Editing a minibinder against a peptidyl-prolyl isomerase

A loop glutamate stands out at this site on a peptidyl-prolyl cis-trans isomerase from leotiomyceta, where it meets arginine and serine residues of a 68-residue minibinder. Nothing here comes from an assay: the structures and all effects on binding are a model's predictions.

Target sequence: MPPKGKGGDKDKSKAKDAGEAKGGKTKGAQSINVRHVLCEKHAKKEEALAKLNAGSKFDEVAREFSEDKARQGGSLGWKTKGALMPEFEAVAFELAASTTNSPKWGECKTSEGYHIIMVEGRR

Starting binder sequence: LSAAERREARRLLRILDEDIEYYRGNPDSEEYQRAVEMRDRIRRTGRTSYFSDRSIRKLEERARARAQ

Backbone model:
Amino acid sequence: MPPKGKGGDKDKSKAKDAGEAKGGKTKGAQSINVRHVLCEKHAKKEEALAKLNAGSKFDEVAREFSEDKARQGGSLGWKTKGALMPEFEAVAFELAASTTNSPKWGECKTSEGYHIIMVEGRR
Amino acid sequence: LSAAERREARRLLRILDEDIEYYRGNPDSEEYQRAVEMRDRIRRTGRTSYFSDRSIRKLEERARARAQ
Repeated sequence: MPPKGKGGDKDKSKAKDAGEAKGGKTKGAQSINVRHVLCEKHAKKEEALAKLNAGSKFDEVAREFSEDKARQGGSLGWKTKGALMPEFEAVAFELAASTTNSPKWGECKTSEGYHIIMVEGRR
Repeated sequence: LSAAERREARRLLRILDEDIEYYRGNPDSEEYQRAVEMRDRIRRTGRTSYFSDRSIRKLEERARARAQ
């Protein structure tokens, strides 16, 4: 599913015409410091969500459940637009920064499976 | 891209080419279609950052099984 060159990520800007809508500050961010929990099966992702909703720390849930970067607590590091799947970017670049102890997350599905995503930094 | 990232891309492309050749008689297989998708994305972007540890591990397991 290569959305390259066809602008596959722009429609997830949601809603309005971009730029002025929501939280104009996200417009200035060109990179995000991102973590995710990736699960191929939906039921496993639901278990991970249940842990997050019960108050478990995001990095701990990632170590237990994630099928990507589990030993790094799900950390992908700093990523620019273009470095991640469009469906992932559409969610991730709209998230407010948060911490693993008090995470704010979003969800998406990609060809890799089900993602739970948080952002720790923006720049 | 760093030298390490370029080396990893070359490594994965070699494995993906083997998968594609191995499964070419069954182009509807998940293995064939996924290998083509992954190869095309690396060729287009130069990056392997799109692929999870699970996806890479599955690819490596198939390569190891062929070597037996």

That glutamate, target E112, forms a salt bridge with binder R34 and hydrogen bonds with binder S52 and S55. The binder's third helix faces charged target residues E40, E67, D68 and K69, while the loop before it lies against the more hydrophobic target stretch from G82 to M85. Each candidate makes edits to the best binder so far, called the reference, and is compared with it.

The first candidate is R34A+D53L. R34, in the second helix, pairs with target E112, while D53, in the third, hydrogen-bonds to target D68 and forms a salt bridge with target K69. The substitutions are predicted to reduce affinity sharply. No reliable bound structure emerges, plausibly because nonpolar side chains cannot keep either salt bridge.

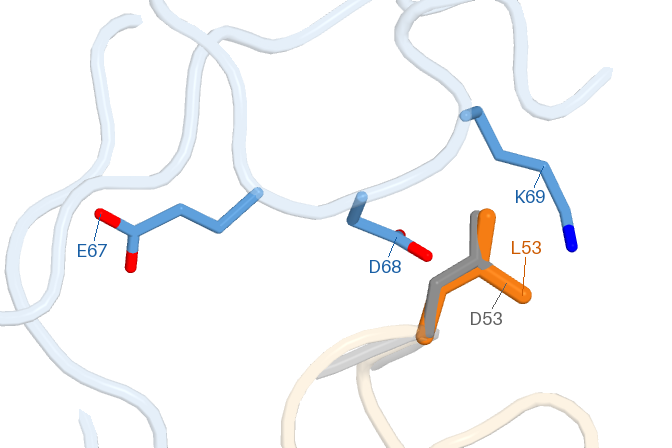
D53L is overlaid on the reference pose near target E67, D68 and K69, with the old side chain gray, the new one orange and target residues blue. Only one of the repeated predictions is pictured each time, with dashes for its possible hydrogen bonds; some don't hold up in repeat predictions, and the text doesn't count them.

D53K+K58R reverses the charge facing target K69 and changes the third-helix lysine paired with target E40. Against the reference, the computed outcome is a large loss. The binder's position becomes uncertain. Since arginine preserves the charge at 58, repulsion between binder K53 and target K69 is the likelier cause.

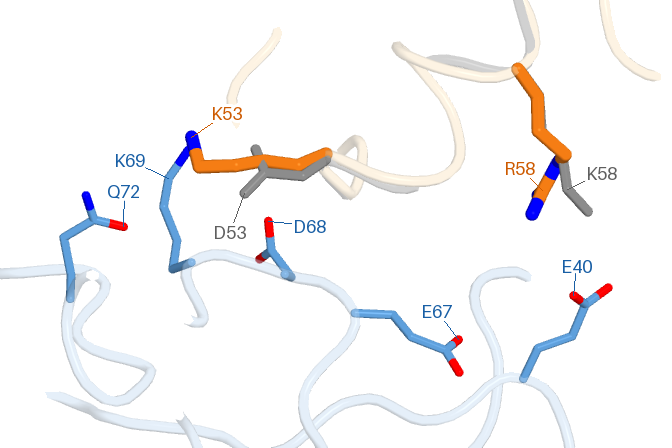
D53K+K58R is overlaid on the reference pose near target E40, D68 and K69.

S52Y+S55H replaces the serines that hydrogen-bond to target E112 where the loop enters the third helix. This variant's modelled binding falls far short of the reference, with no clear placement on the target. Rings may be too bulky for a space that suits small hydroxyl groups.

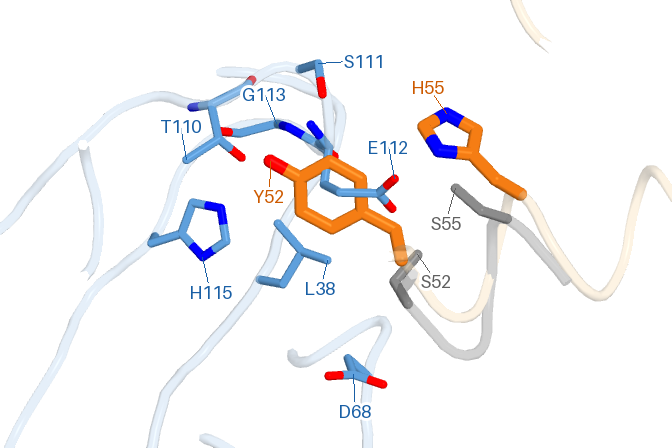
S52Y+S55H is overlaid on the reference pose near target D68 and E112.

In E37V+R54N, the old second-helix glutamate only grazes target S111. R54, in the third helix, forms salt bridges with target E40 and E67 and hydrogen-bonds to the backbone of target E112. If tested, this candidate should come out far behind the reference. No dependable pose is found, and losing the arginine's charge pairs may contribute, though the valine's share is unknown.

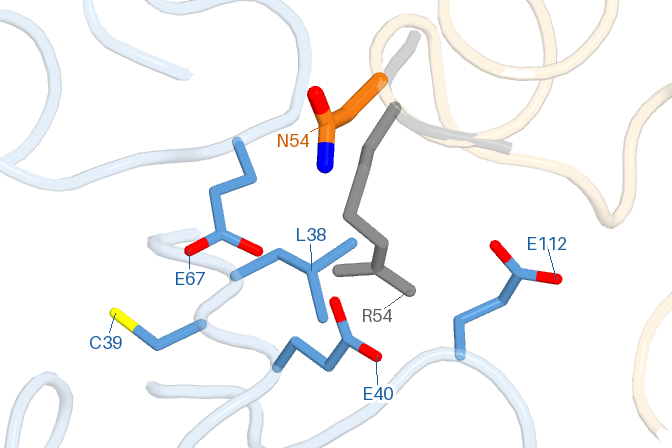
R54N is shown with target E40, E67 and E112.

R41Y+S55F changes a second-helix arginine resting on target M85 and a serine bonded to target E112. The pair is expected to weaken binding greatly. The complex is left unresolved, perhaps because phenylalanine adds bulk beside the glutamate while offering it no hydrogen bond.

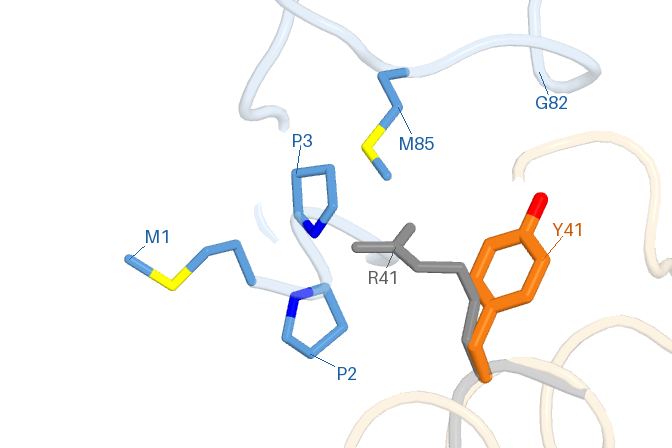
R41Y is overlaid on the reference pose near target G82 and M85.

S49V+R54Y alters the loop serine bonded to the backbone of target A83 and the arginine paired with target E40 and E67. The predicted result is a heavy loss relative to the reference, without a trustworthy pose. Valine lacks the hydroxyl and tyrosine the charge, so separate parts of the interface may weaken together.

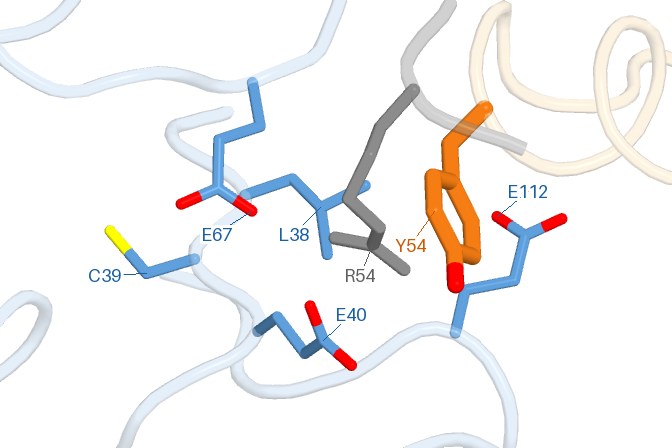
R54Y is shown with target E40, E67 and E112.

D53A+A65R trims the aspartate beside target D68 and K69 and changes a third-helix alanine that has no lasting target contact. In the prediction, this variant badly underperforms the reference and finds no definite position. Because position 65 is outside the interface, removal of the carboxylate is the more natural suspect.

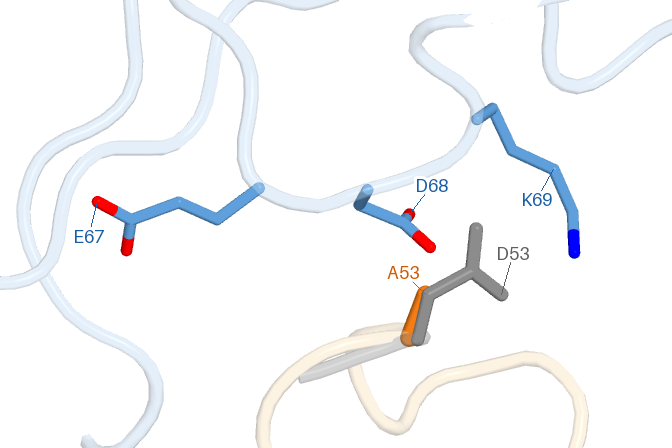
D53A is overlaid on the reference pose near target E67, D68 and K69.

R44Y+D53Y puts tyrosines at a second-helix position without steady target contact and at the aspartate paired with target K69. The candidate should trail the reference by a wide margin. Its bound arrangement is unclear, which fits a need for negative charge at 53 that a polar ring cannot meet.

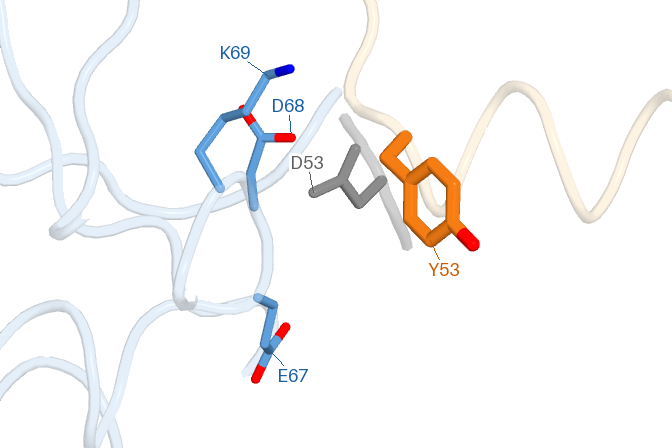
D53Y is shown with target E67, D68 and K69.

I15L+F51L changes a first-helix isoleucine with no persistent target contact and a loop phenylalanine that just brushes target D68 and E112. The substitutions are predicted to enhance affinity greatly, and this candidate becomes the reference. L15 remains outside the interface and L51 only skims target E112, so contacts do not explain the gain. Better packing within the binder is one possibility.

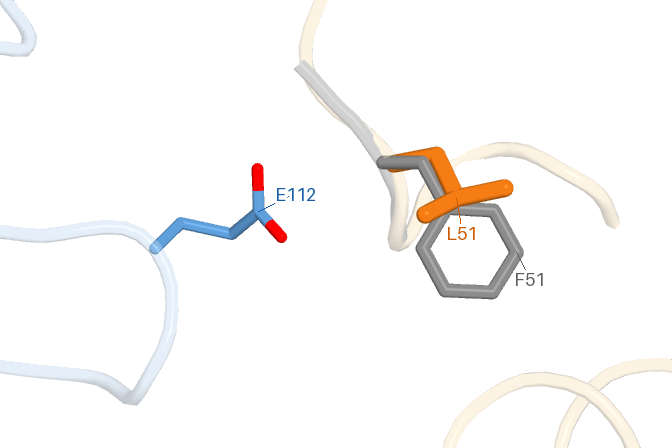
F51L is shown with target E112.

L51R+K58H replaces that new leucine near target E112 and the lysine paired with target E40. Compared with the new reference, the computed outcome is a large loss, and no firm pose results. Histidine is shorter and mostly neutral, so it probably gives up the salt bridge, while arginine may disturb the loop.

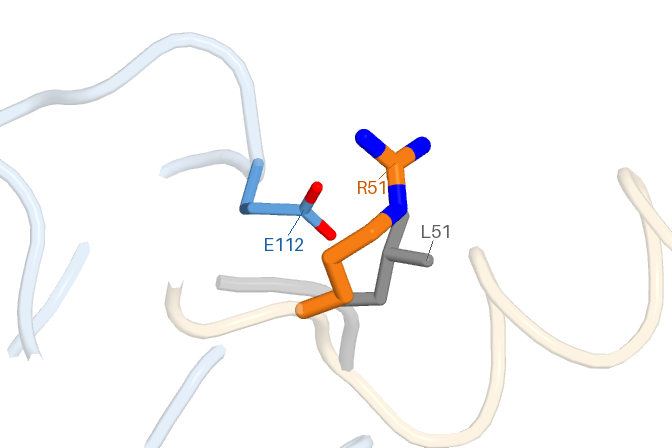
L51R is shown with target E112.

R34K+R47L edits the arginine paired with target E112 and a loop arginine. In the current reference, the latter hydrogen-bonds to target T80 and the backbone of target K81 and G82, and lies against target G82 and A83. The variant's modelled binding outperforms the reference, and both edits are carried forward. K34 keeps the salt bridge, while L47 retains only the packing against target A83. Elsewhere, binder E37 gains a hydrogen bond to target S111 and binder R41 reaches target P86. The second helix may therefore sit better, though neither edit can be credited alone.

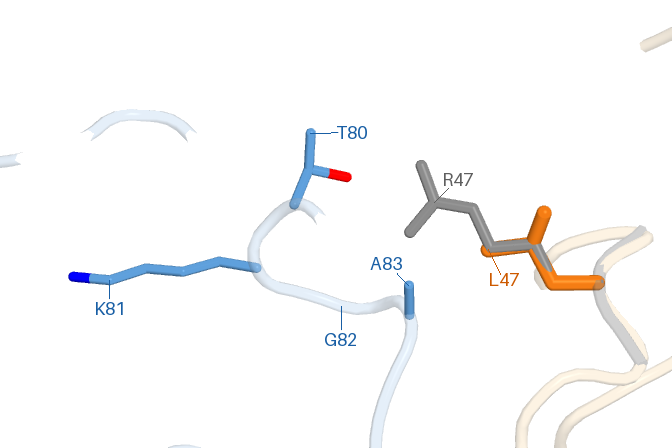
R47L is shown with target T80, K81, G82 and A83.

K34R+Y50S restores arginine opposite target E112 and shrinks the loop tyrosine that covers target A83, L84 and M85 and bonds to the backbone of target G82. If tested, it should fall well behind the reference. S50 touches only target M85, R34 holds no steady contact, and binder M38 and R41 lose their packing against target E112 and P86, respectively. Arginine served at 34 in earlier references, so the missing ring is the likelier cause.

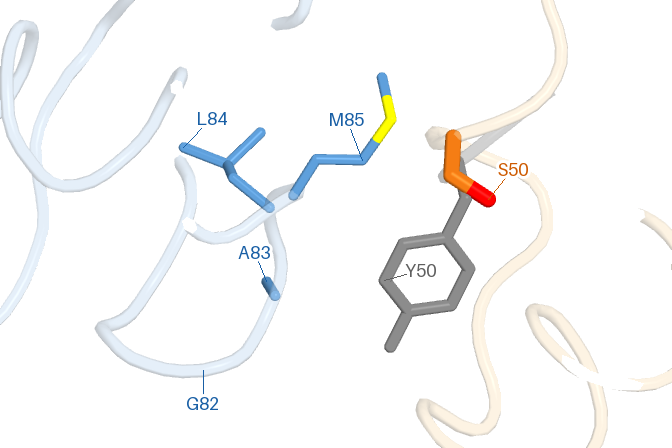
Y50S is shown with target G82, A83, L84 and M85.

L47Y+R54N changes the leucine on target A83 and the arginine paired with target E40 and E67. Together the substitutions are predicted to be about neutral for affinity, so the reference stays. Y47 hydrogen-bonds to target T80 and rests on target G82 and A83. N54 loses the salt bridges but keeps its packing and backbone hydrogen bond with target E67. Those bridges thus appear dispensable here, possibly because the tyrosine compensates.

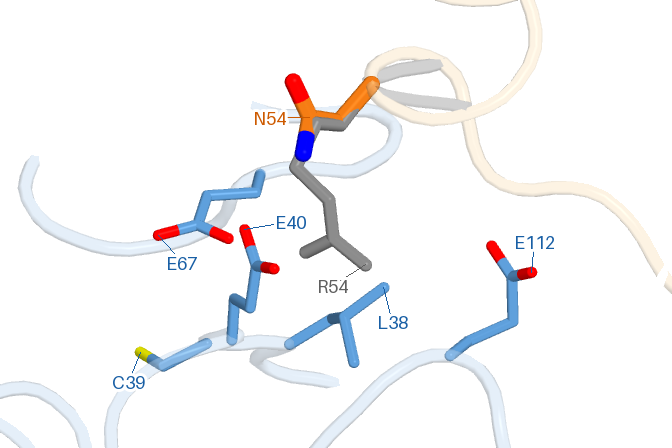
R54N is shown with target C39, E40, E67 and E112.

S49N+D53E lengthens both the serine bonded to target A83 and the aspartate paired with target K69. The expected outcome is a loss against the reference. E53 keeps the salt bridge, and N49 keeps its hydrogen bond while touching target K79, but binder Y50 loses its bond to target G82. The larger residue at 49 may nudge its neighbor out of place.

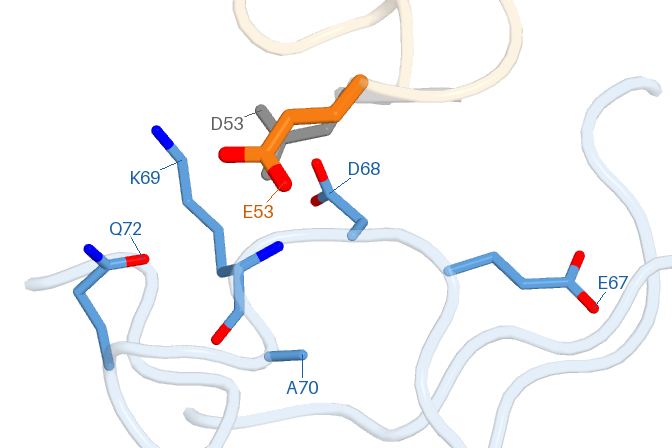
D53E is shown with target E67, D68 and K69.

L47Y+D53E combines edits already seen, at the leucine on target A83 and the aspartate beside target D68 and K69. Its predicted binding parallels the reference, which is retained. Y47 again reaches target T80, and E53 preserves the aspartate's interactions while also leaning on target K69. Either acid seems acceptable at 53, which points toward S49N in the previous loss without proving it.

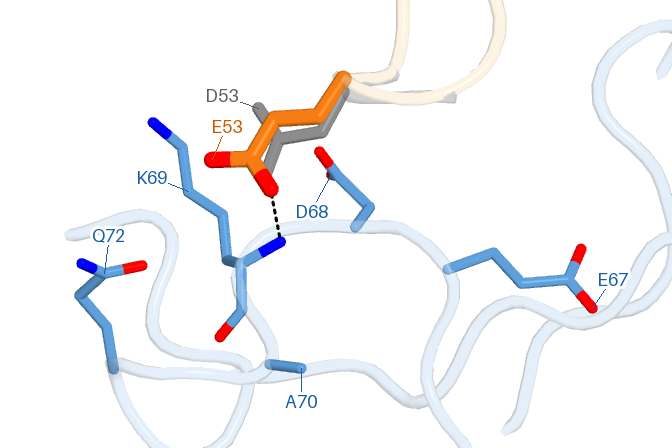
D53E is shown with target D68, K69, A70 and Q72.

D53N+R54F removes the charges that pair with target K69 on one side and target E40 and E67 on the other. In a test, it should land far behind the reference. The model cannot place it with confidence. Asparagine is close to aspartate in shape, so charge may again matter at 53, although the ring at 54 could also be responsible.

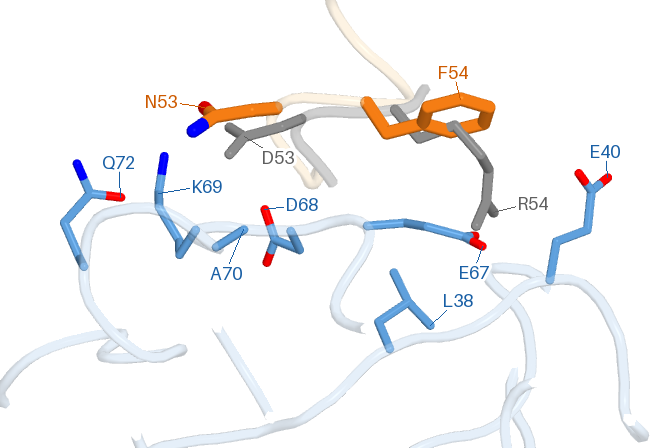
D53N+R54F is overlaid on the reference pose near target E40, E67, D68 and K69.

E37I+S49F replaces side chains that hydrogen-bond to target S111 and the backbone of target A83. The substitutions are computed to reduce affinity severely. I37 has no stable contact, F49 spreads over target A83, L84 and M85, and the binder shifts. Binder Y50 now reaches target D68 and L76, while binder K34 loses target E112 and binder M38 loses target M85 and E112. The new ring may compete for the tyrosine's patch and draw the second helix away.

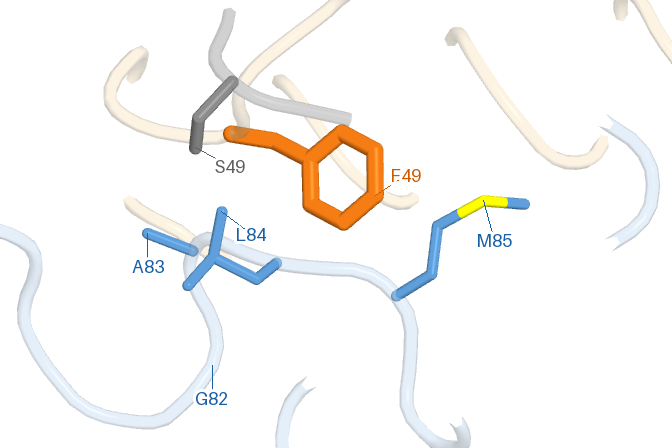
S49F is shown near target A83, L84 and M85, with the old binder overlaid on the new pose.

R54K+S55N makes conservative changes to the arginine facing target E40, E67 and E112 and the serine bonded to target E112. Relative to the reference, the modelled outcome is a large loss. K54 keeps the salt bridges but not the bond to the backbone of target E112, and N55 still bonds to that glutamate while pressing against it. Binder K34, E37 and M38 lose contacts with target E112, S111 and M85, respectively, suggesting that small changes here can dislodge the second helix.

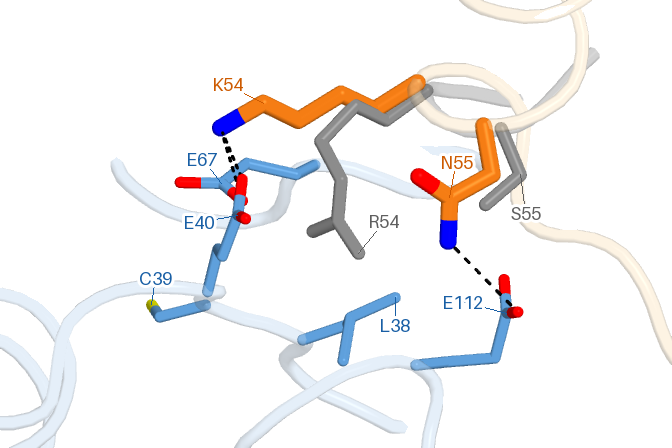
R54K+S55N is shown with target E40, E67 and E112.

S52K+R54H changes the serine lying between target D68 and E112 and the arginine paired with target E40 and E67. The variant is predicted to bind far less well than the reference, and no credible pose emerges. Lysine complements the nearby acids in charge but may not fit the serine's space, and histidine is unlikely to match arginine's reach.

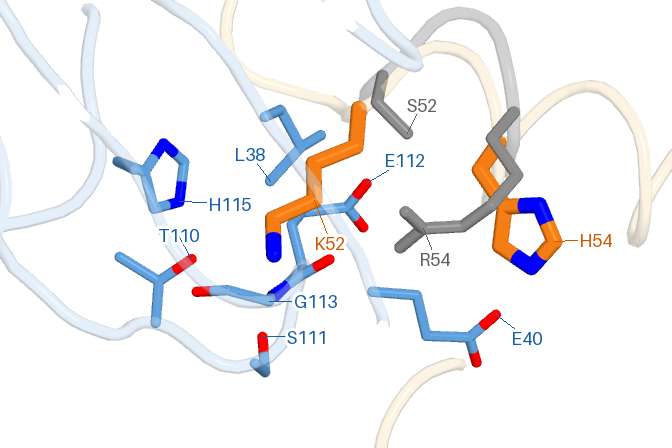
S52K+R54H is overlaid on the reference pose near target E40, S111 and E112.

The best design overall carries I15L+R34K+R47L+F51L. It has a confidently modelled interface and is predicted to bind far better than the start.

Final binder sequence: LSAAERREARRLLRLLDEDIEYYRGNPDSEEYQKAVEMRDRIRRTGLTSYLSDRSIRKLEERARARAQ

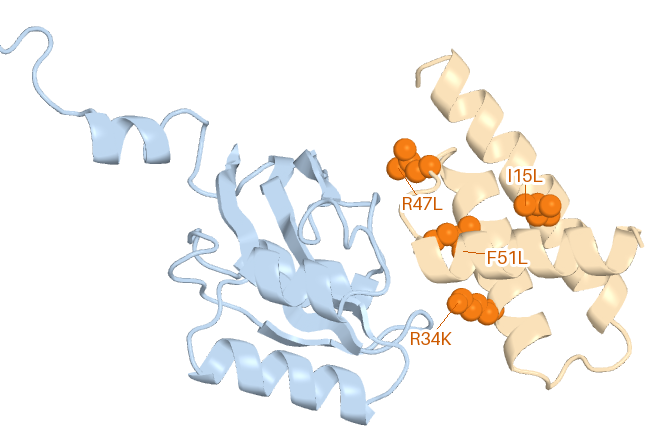
The final complex shows the target in pale blue and the binder in pale orange, with side chains that differ from the start as orange spheres.

The predictions favor a binder that surrounds target E112 with small hydrogen-bonding serines at 52 and 55 and a positive side chain at 34. They favor an acid at 53 facing target K69, despite the like charge of target D68 nearby. Binder R54 and K58 complement target E40 and E67, although asparagine at 54 is tolerated alongside tyrosine at 47. On the target stretch from G82 to P86, the preferred arrangement is binder Y50 beside a small S49, with further packing from binder M38, R41 and L47, while binder E37 bonds to target S111.

Because the edits come in pairs, these preferences remain inferences. The predictions disfavor larger side chains at 49, 52 and 55, neutral or positive ones at 53, rings at 54, and loss of the ring at 50. They favor keeping that core intact and making modest changes around it, such as the leucines at 15, 47 and 51 and the lysine at 34.